Client: My target is the antibiotic biosynthesis monooxygenase from Sphingobacterium: MVLEVVKLTVKEGQQENFERDYKIAAQYISASKGYIRHSIHKSLEKSNEYIQFVEWENLEDHTVTFFESELFQEWAKLLHHYYDPMPTVEHYDTANILG

My starting design is a 94-residue minibinder: GSYAKKILEALKKLGKDYPEAHKLAIDIVKKVPPELLEEPESEEELKEIARKIIEAGKEVYGPLSKKYQYMLYAMVDAVDYLKKELRERLKALQ

Predicted starting complex, target first:
């Protein structure tokens, strides 16, 4: 199991439009093979920033299967134009180092 | 074959304002054997071409790299453009 983490910077003034479209786009990522759950949260310090967490069964479910899918194309078409700069995603082990 | 040229032209056109991502995708298209990039007769065949390019990018850049992610962003735009071009071509034949 892996945790996808991405900080999103949305174009100023587009936050309401982004949030509306994100609610629509969520169906595409949630239908993806190996998807477990996700959440997205507004920054308290920066009104145009968000942090997104997605849990996947396997790393390749995100980095290969989702990226090659029509679901990713639909997701990207709705959301990517809102970002400046384009985000980069990082992946973490879900195993807690505290046990 | 000749479809690699159409893909490269699309990437060059679409990447004028974002040359880094588009260059990363161009470099991968040039590495794919031309016989794997034949003109598609359907959107499903175009999807398979895109998968081959994405897989090659994963092998060259690594699936965790920022280069791979940027290449994928360029490929989203290119695939969308090429789907529209394919639909127009198929419509003109029928």
């Amino acid at each position: 199991m892996v945790l996808e983490v991405v900080k999103l910077t949305v174009k100023e003034g587009q936050q309401e439009n982004f949030e509306r479209d994100y609610k629509i786009a969520a169906q595409y990522i949630s239908a993806s093979k190996g998807y477990i759950r996700h959440s997205i949260h507004k920054s308290l310090e920066k009104s145009n920033e968000y942090i997104q967490f997605v849990e996947w069964e396997n790393l390749e479910d995100h980095t290969v299967t989702f990226f090659e899918s029509e679901l990713f194309q639909e997701w990207a078409k709705l959301l990517h134009h809102y970002y400046d700069p384009m985000p980069t995603v990082e992946h973490y082990d879900t195993a807690n180092i505290l046990g | 074959g000749s479809y690699a040229k159409k893909i490269l032209e699309a990437l060059k056109k679409l990447g004028k304002d974002y040359p880094e991502a588009h260059k990363l995708a161009i470099d991968i298209v040039k590495k794919v054997p031309p016989e794997l990039l034949e003109e598609p007769e359907s959107e499903e065949e175009l999807k398979e071409i895109a998968r081959k390019i994405i897989e090659a990018g994963k092998e060259v850049y690594g699936p965790l790299s920022k280069k791979y992610q940027y290449m994928l962003y360029a490929m989203v735009d290119a695939v969308d453009y090429l789907k529209k071009e394919l639909r127009e071509r198929l419509k003109a034949l029928q």

How does it sit?

Consultant: Mainly on its third and fourth helices. The third faces the target's acidic Glu68 and Glu70. The fourth lies across target Phe67, Phe72 and His80 and reaches the target loop from Met86 to Val89. All structures and outcomes here are computed, not measured.

Client: True or false: Glu55 to Arg would boost the binder's affinity for the target.

Consultant: True, predicted affinity goes up. On the third helix, Glu55 puts a negative charge near target Glu68. Arginine makes only glancing contact there, so the benefit probably comes from removing repulsion. Binder Tyr18 also settles against target Met86. This candidate becomes the incumbent, the design on which further replacements are made.

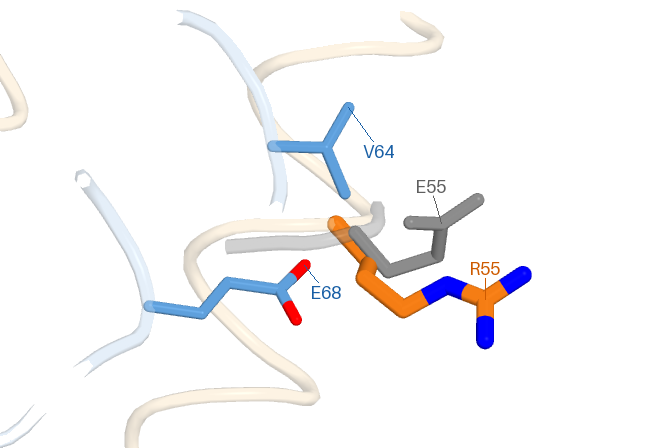
Glu55 to Arg near target Val64 and Glu68, with the old side chain gray, the new one orange and target residues blue. Throughout, dashed lines are the polar contacts of just the one model drawn; the text goes by what most predictions agree on, which may be fewer bonds.

Client: Does Gln69 to Lys confer improved recognition of the target?

Consultant: No, predicted recognition worsens sharply. Gln69, on the fourth helix, rests against target Thr88 and Val89 and hydrogen-bonds to the latter's backbone. The lysine candidate cannot be placed reliably, so blaming the loss of that bond is only an inference.

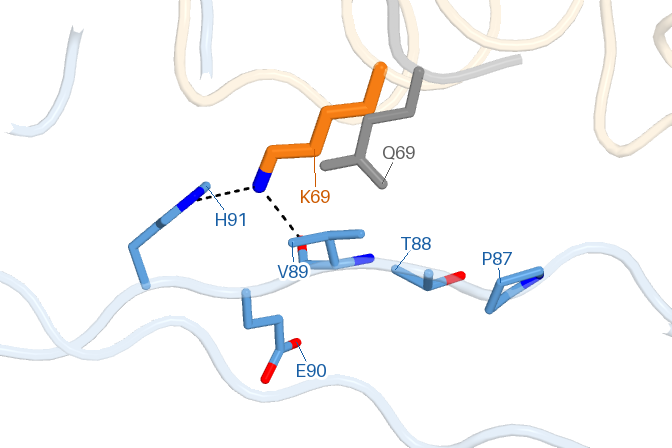
Gln69 to Lys beside target Thr88, Val89 and Glu90.

Client: Give me a call on Val76 to Leu: keep, cut, or indifferent?

Consultant: Cut; modelled binding worsens. Val76, on the fourth helix, nestles among target Phe72, Gln73 and Ala76. Leucine retains only Phe72, and binder Val79 loses target Gln73. The longer side chain seems to fit less well.

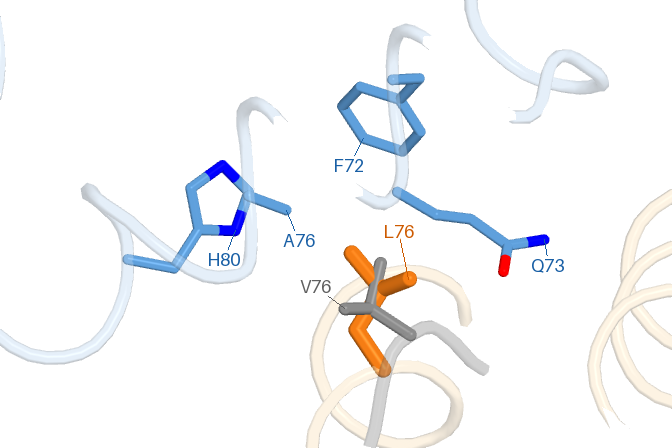
Val76 to Leu among target Phe72, Gln73 and Ala76.

Client: True or false: Lys47 to Phe would boost affinity.

Consultant: True, predicted affinity rises greatly. In the incumbent, this third-helix lysine only grazes target Glu70. Phenylalanine lies against target Glu68, Ser69, Glu70 and Gln73, suggesting that a broad ring suits this polar surface better than a loosely held charge. Target Glu68 also gains a salt bridge with binder Lys58 and a backbone hydrogen bond from binder Arg51, although binder Tyr68 loses its bond to target Thr63. Phe47 is carried forward.

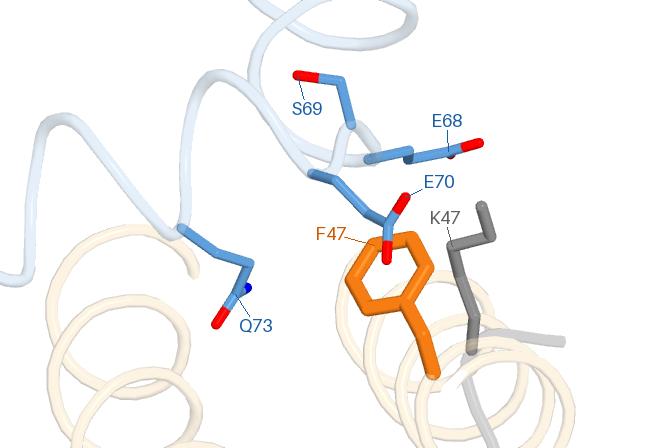
Lys47 to Phe beside target Glu68, Ser69, Glu70 and Gln73.

Client: Does Lys58 to Arg improve recognition?

Consultant: No; predicted recognition is essentially unaffected. Both side chains form a salt bridge from the third helix to target Glu68, which may be what counts. Arginine adds contact with target Val64 to no evident benefit, so Lys58 stays.

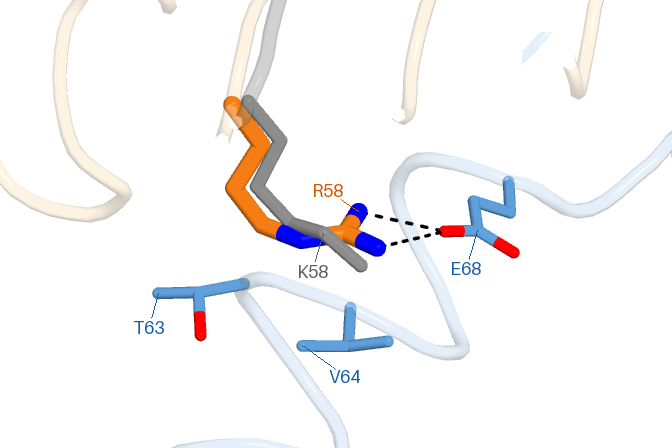
Lys58 to Arg near target Thr63, Val64 and Glu68.

Client: What is your call on Gln69 to Lys, now with Phe47 in place?

Consultant: Cut; computed binding is much worse. Lysine touches target Val89 but gives up glutamine's hydrogen bond to that backbone and its contact with target Thr88. Binder Lys66 and Tyr68 lose packing too. A neutral amide, able to donate and accept hydrogen bonds, probably matches this backbone better than a charged amine.

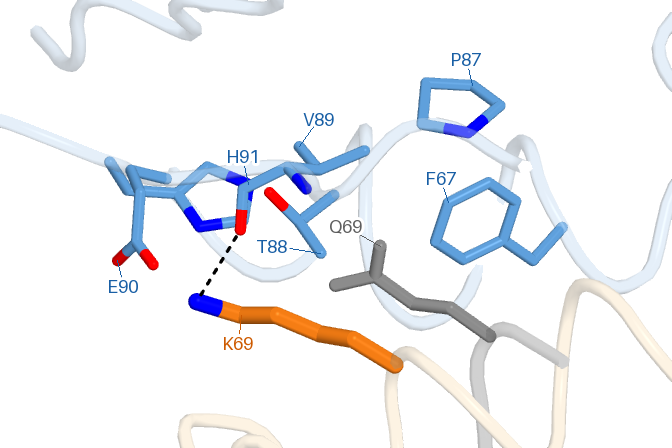
Gln69 to Lys with target Phe67, Thr88 and Val89.

Client: True or false: Pro63 to Ile would raise affinity.

Consultant: False; predicted affinity stays about level. This loop proline hardly reaches target Thr63, whereas isoleucine rests against it. The added contact apparently counts for little, and the incumbent keeps proline.

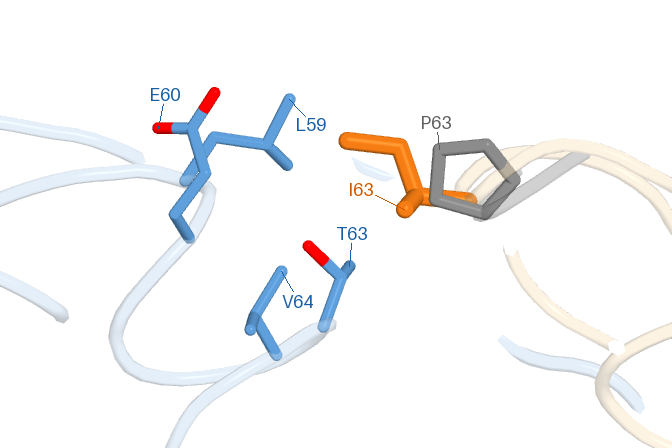
Pro63 to Ile near target Leu59, Thr63 and Val64.

Client: Does Asp17 to Glu confer better recognition?

Consultant: Yes, predicted recognition improves. Asp17, in a binder loop, has no stable partner on the target. Glutamate carries the same charge one carbon farther out, apparently enough to explain its new salt bridge with target Lys11. Binder Tyr73 also gains contact with target Ala76, and binder Asp77 hydrogen-bonds to target His80. Glu17 joins the incumbent.

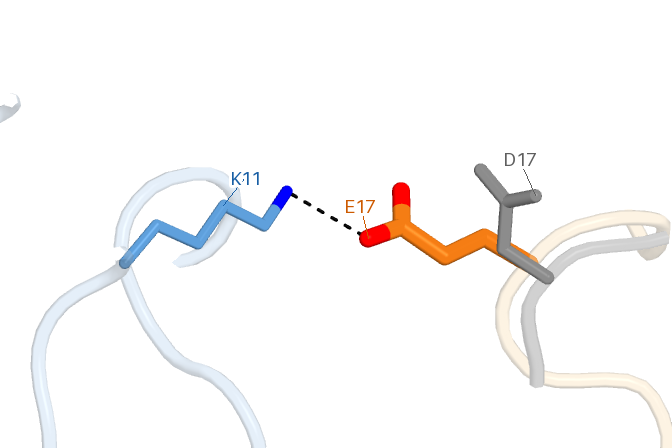
Asp17 to Glu beside target Lys11.

Client: Keep, cut, or indifferent on Leu72 to Ile?

Consultant: Cut; modelled binding worsens greatly. Both isomers sit on the fourth helix against target Phe67 and Phe72, so the local contacts don't explain it. Branching nearer the backbone may shift the binder, since the salt bridges from its Glu17 and Lys58 disappear, though other contacts form.

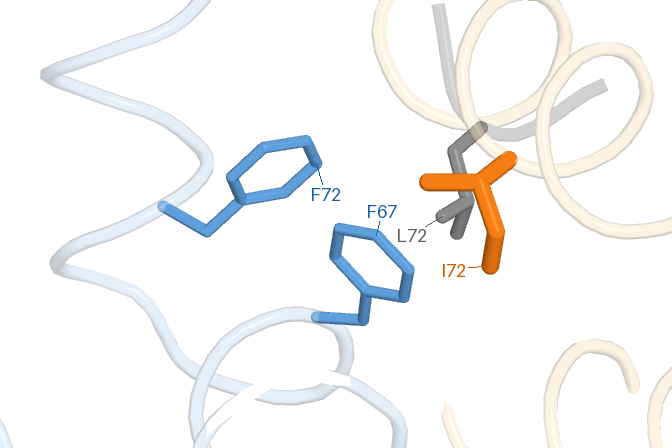
Leu72 to Ile against target Phe67 and Phe72.

Client: True or false: Arg55 to Lys would boost affinity.

Consultant: False; expected affinity goes down. In this incumbent, Arg55 both leans on target Glu68 and forms a salt bridge with it. Lysine keeps the contact without the bridge. Positive charge alone seems insufficient, and arginine's longer reach and broader tip may matter.

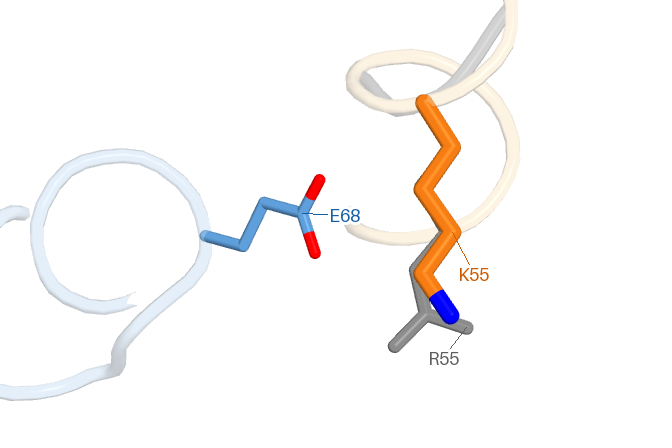
Arg55 to Lys beside target Glu68.

Client: Does Phe47 to Met improve recognition of the target?

Consultant: No, predicted recognition worsens. Methionine still meets target Glu70 and Gln73 but lets go of target Glu68 and Ser69. A flexible hydrophobic chain apparently cannot cover this patch as the flat ring does.

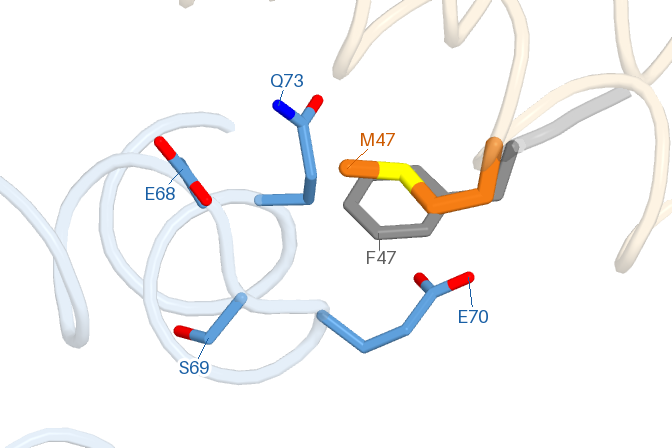
Phe47 to Met with target Glu68, Ser69, Glu70 and Gln73.

Client: Give me a call on Val76 to His.

Consultant: Cut; computed binding falls steeply. Valine now fits against target Phe72, Ala76 and Lys77. Histidine loses Lys77 and gains a hydrogen bond to target Gln73, while binder Glu17, Tyr18 and Tyr70 all lose interactions. The larger, polar ring probably disturbs the wider fit more than its bond can repay.

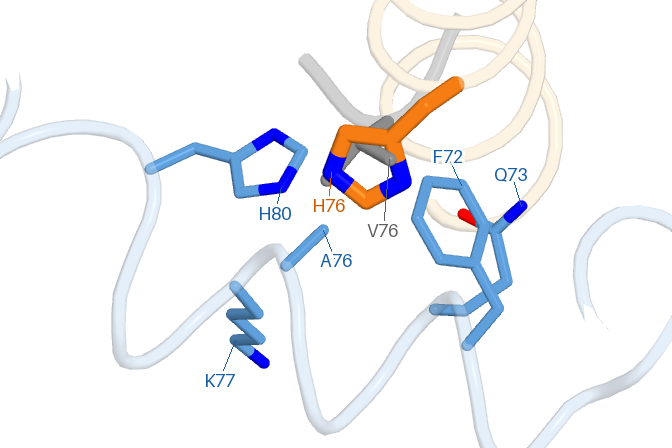
Val76 to His among target Phe72, Gln73, Ala76 and Lys77.

Client: True or false: Val76 to Lys would increase affinity.

Consultant: False; predicted affinity drops a long way. No dependable bound arrangement emerges, so there are no new contacts to read. Plausibly, a long cation is ill suited to valine's snug site beside target Phe72 and the positive Lys77.

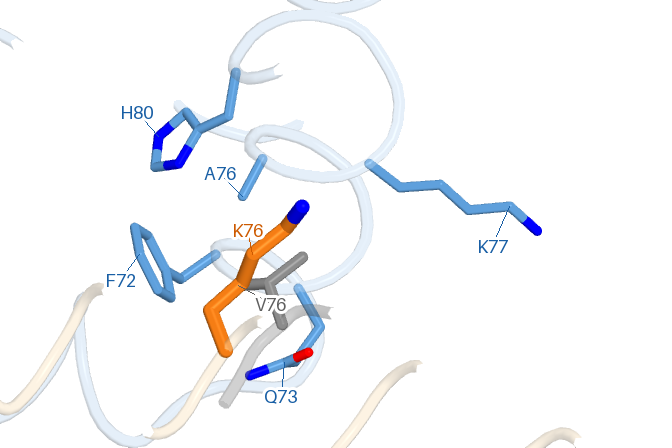
Val76 to Lys near target Phe72, Ala76 and Lys77.

Client: Does Leu64 to Asp confer improved recognition?

Consultant: No, modelled recognition worsens. Leu64 reaches from a binder loop to make hydrophobic contact with target Leu59. Aspartate merely brushes target Leu59 and Thr63, and is likely too short and polar to substitute.

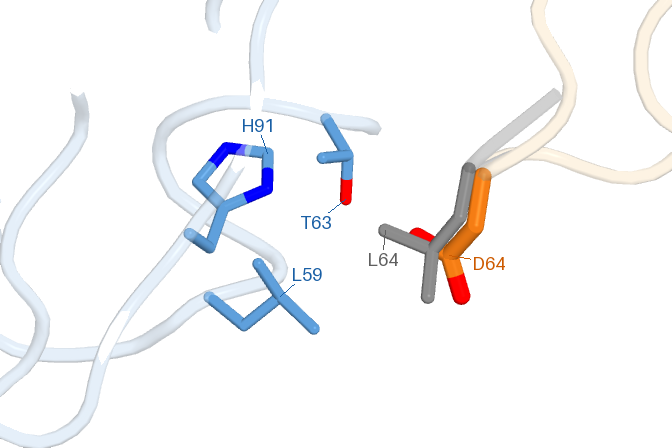
Leu64 to Asp near target Leu59, Thr63 and His91.

Client: Tyr73 to Gln: keep, cut, or indifferent?

Consultant: Cut; predicted binding is far weaker. From the fourth helix, Tyr73 spans target Ala76, His80 and Met86. Glutamine keeps the latter two and hydrogen-bonds to the histidine, but binder Asp77 loses its own bond there. The aromatic surface appears to be worth more than the new polar contact.

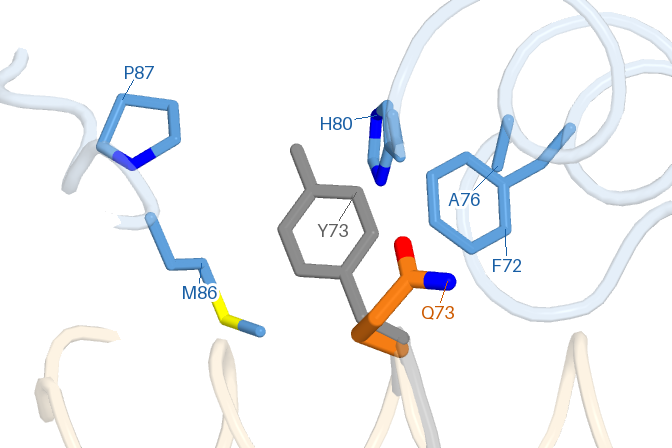
Tyr73 to Gln among target Ala76, His80 and Met86.

Client: True or false: Lys58 to Ile would boost affinity.

Consultant: False; computed affinity goes down sharply. Isoleucine trades the salt bridge with target Glu68 for contact with target Val64. Arginine makes that same contact, keeps the bridge and holds level, which points to the lost charge as the problem.

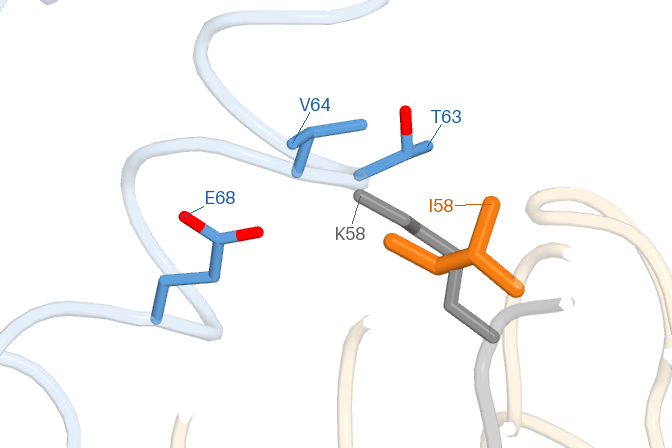
Lys58 to Ile beside target Val64 and Glu68.

Client: Does Lys83 to Glu improve recognition?

Consultant: No, predicted recognition declines. Lys83, on the fourth helix, only skims target Glu70 and Glu74. Glutamate gains a salt bridge with target Lys77 but brings negative charge near Glu74, and binder Tyr73, Val76 and Asp77 lose contacts. The repulsion and those losses probably outweigh the bridge.

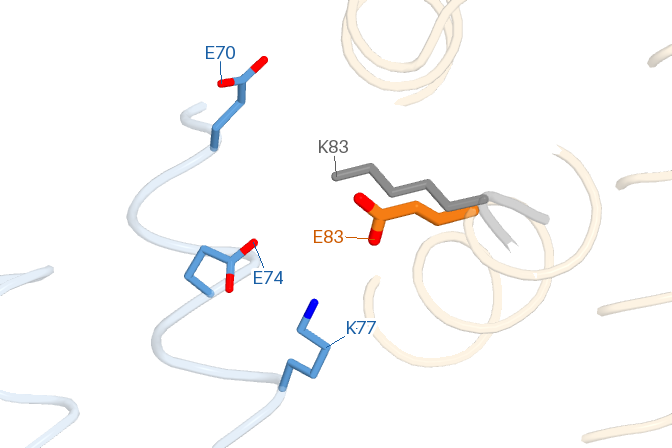
Lys83 to Glu near target Glu70, Glu74 and Lys77.

Client: What is your call on Tyr18 to Asp?

Consultant: Cut; modelled binding worsens severely. This loop tyrosine hydrogen-bonds to the backbone of target Tyr83 and lies against target Met86. Aspartate holds no lasting contact, presumably lacking both the reach and the ring, and neighbouring binder Glu17 loses its salt bridge with target Lys11.

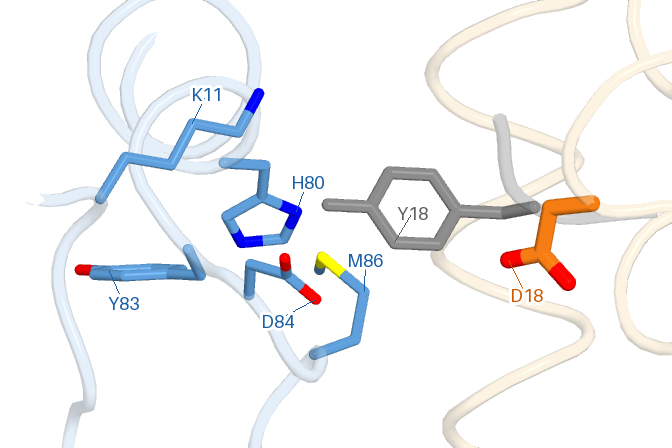
Tyr18 to Asp with target Lys11, Tyr83 and Met86.

Client: Which candidate comes out best overall?

Consultant: The one combining Glu55 to Arg, Lys47 to Phe and Asp17 to Glu. It is predicted to bind far better than the start, with a confidently modelled interface. Its sequence is: GSYAKKILEALKKLGKEYPEAHKLAIDIVKKVPPELLEEPESEEELFEIARKIIRAGKEVYGPLSKKYQYMLYAMVDAVDYLKKELRERLKALQ

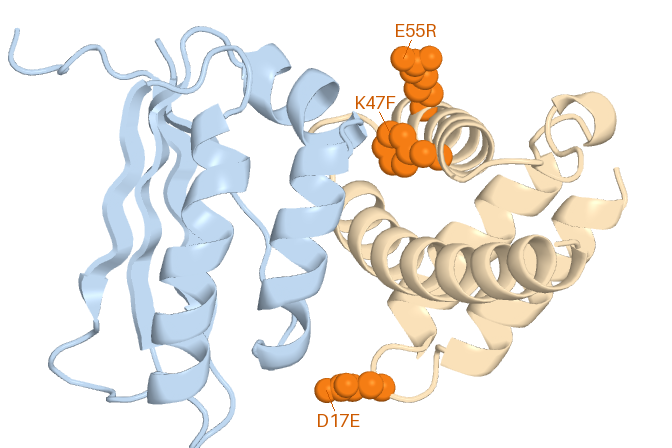
The whole final complex, with the target pale blue, the binder pale orange, and binder Glu17, Phe47 and Arg55 as orange spheres.

Client: So what does this target want from a binder?

Consultant: The predictions favor a closely fitted fourth helix. That means leucine at binder position 72 against target Phe67 and Phe72, a small hydrophobic valine at 76, an aromatic ring at 73 across target His80 and Met86, and glutamine at 69 to bond with the target backbone.

On the third helix, they favor phenylalanine at 47 and positive charges around target Glu68, with arginine at 55 and either lysine or arginine at 58. In the binder's loops, they favor glutamate at 17 to reach target Lys11, tyrosine at 18 against target Met86, and leucine at 64 against target Leu59.

They argue against acids near target Glu68 or Glu74, larger side chains at binder position 76, isoleucine at 58 or 72, lysine at 69, and giving up the rings at 18, 47 or 73. A new hydrogen bond or salt bridge is not expected to help when it costs the surrounding fit.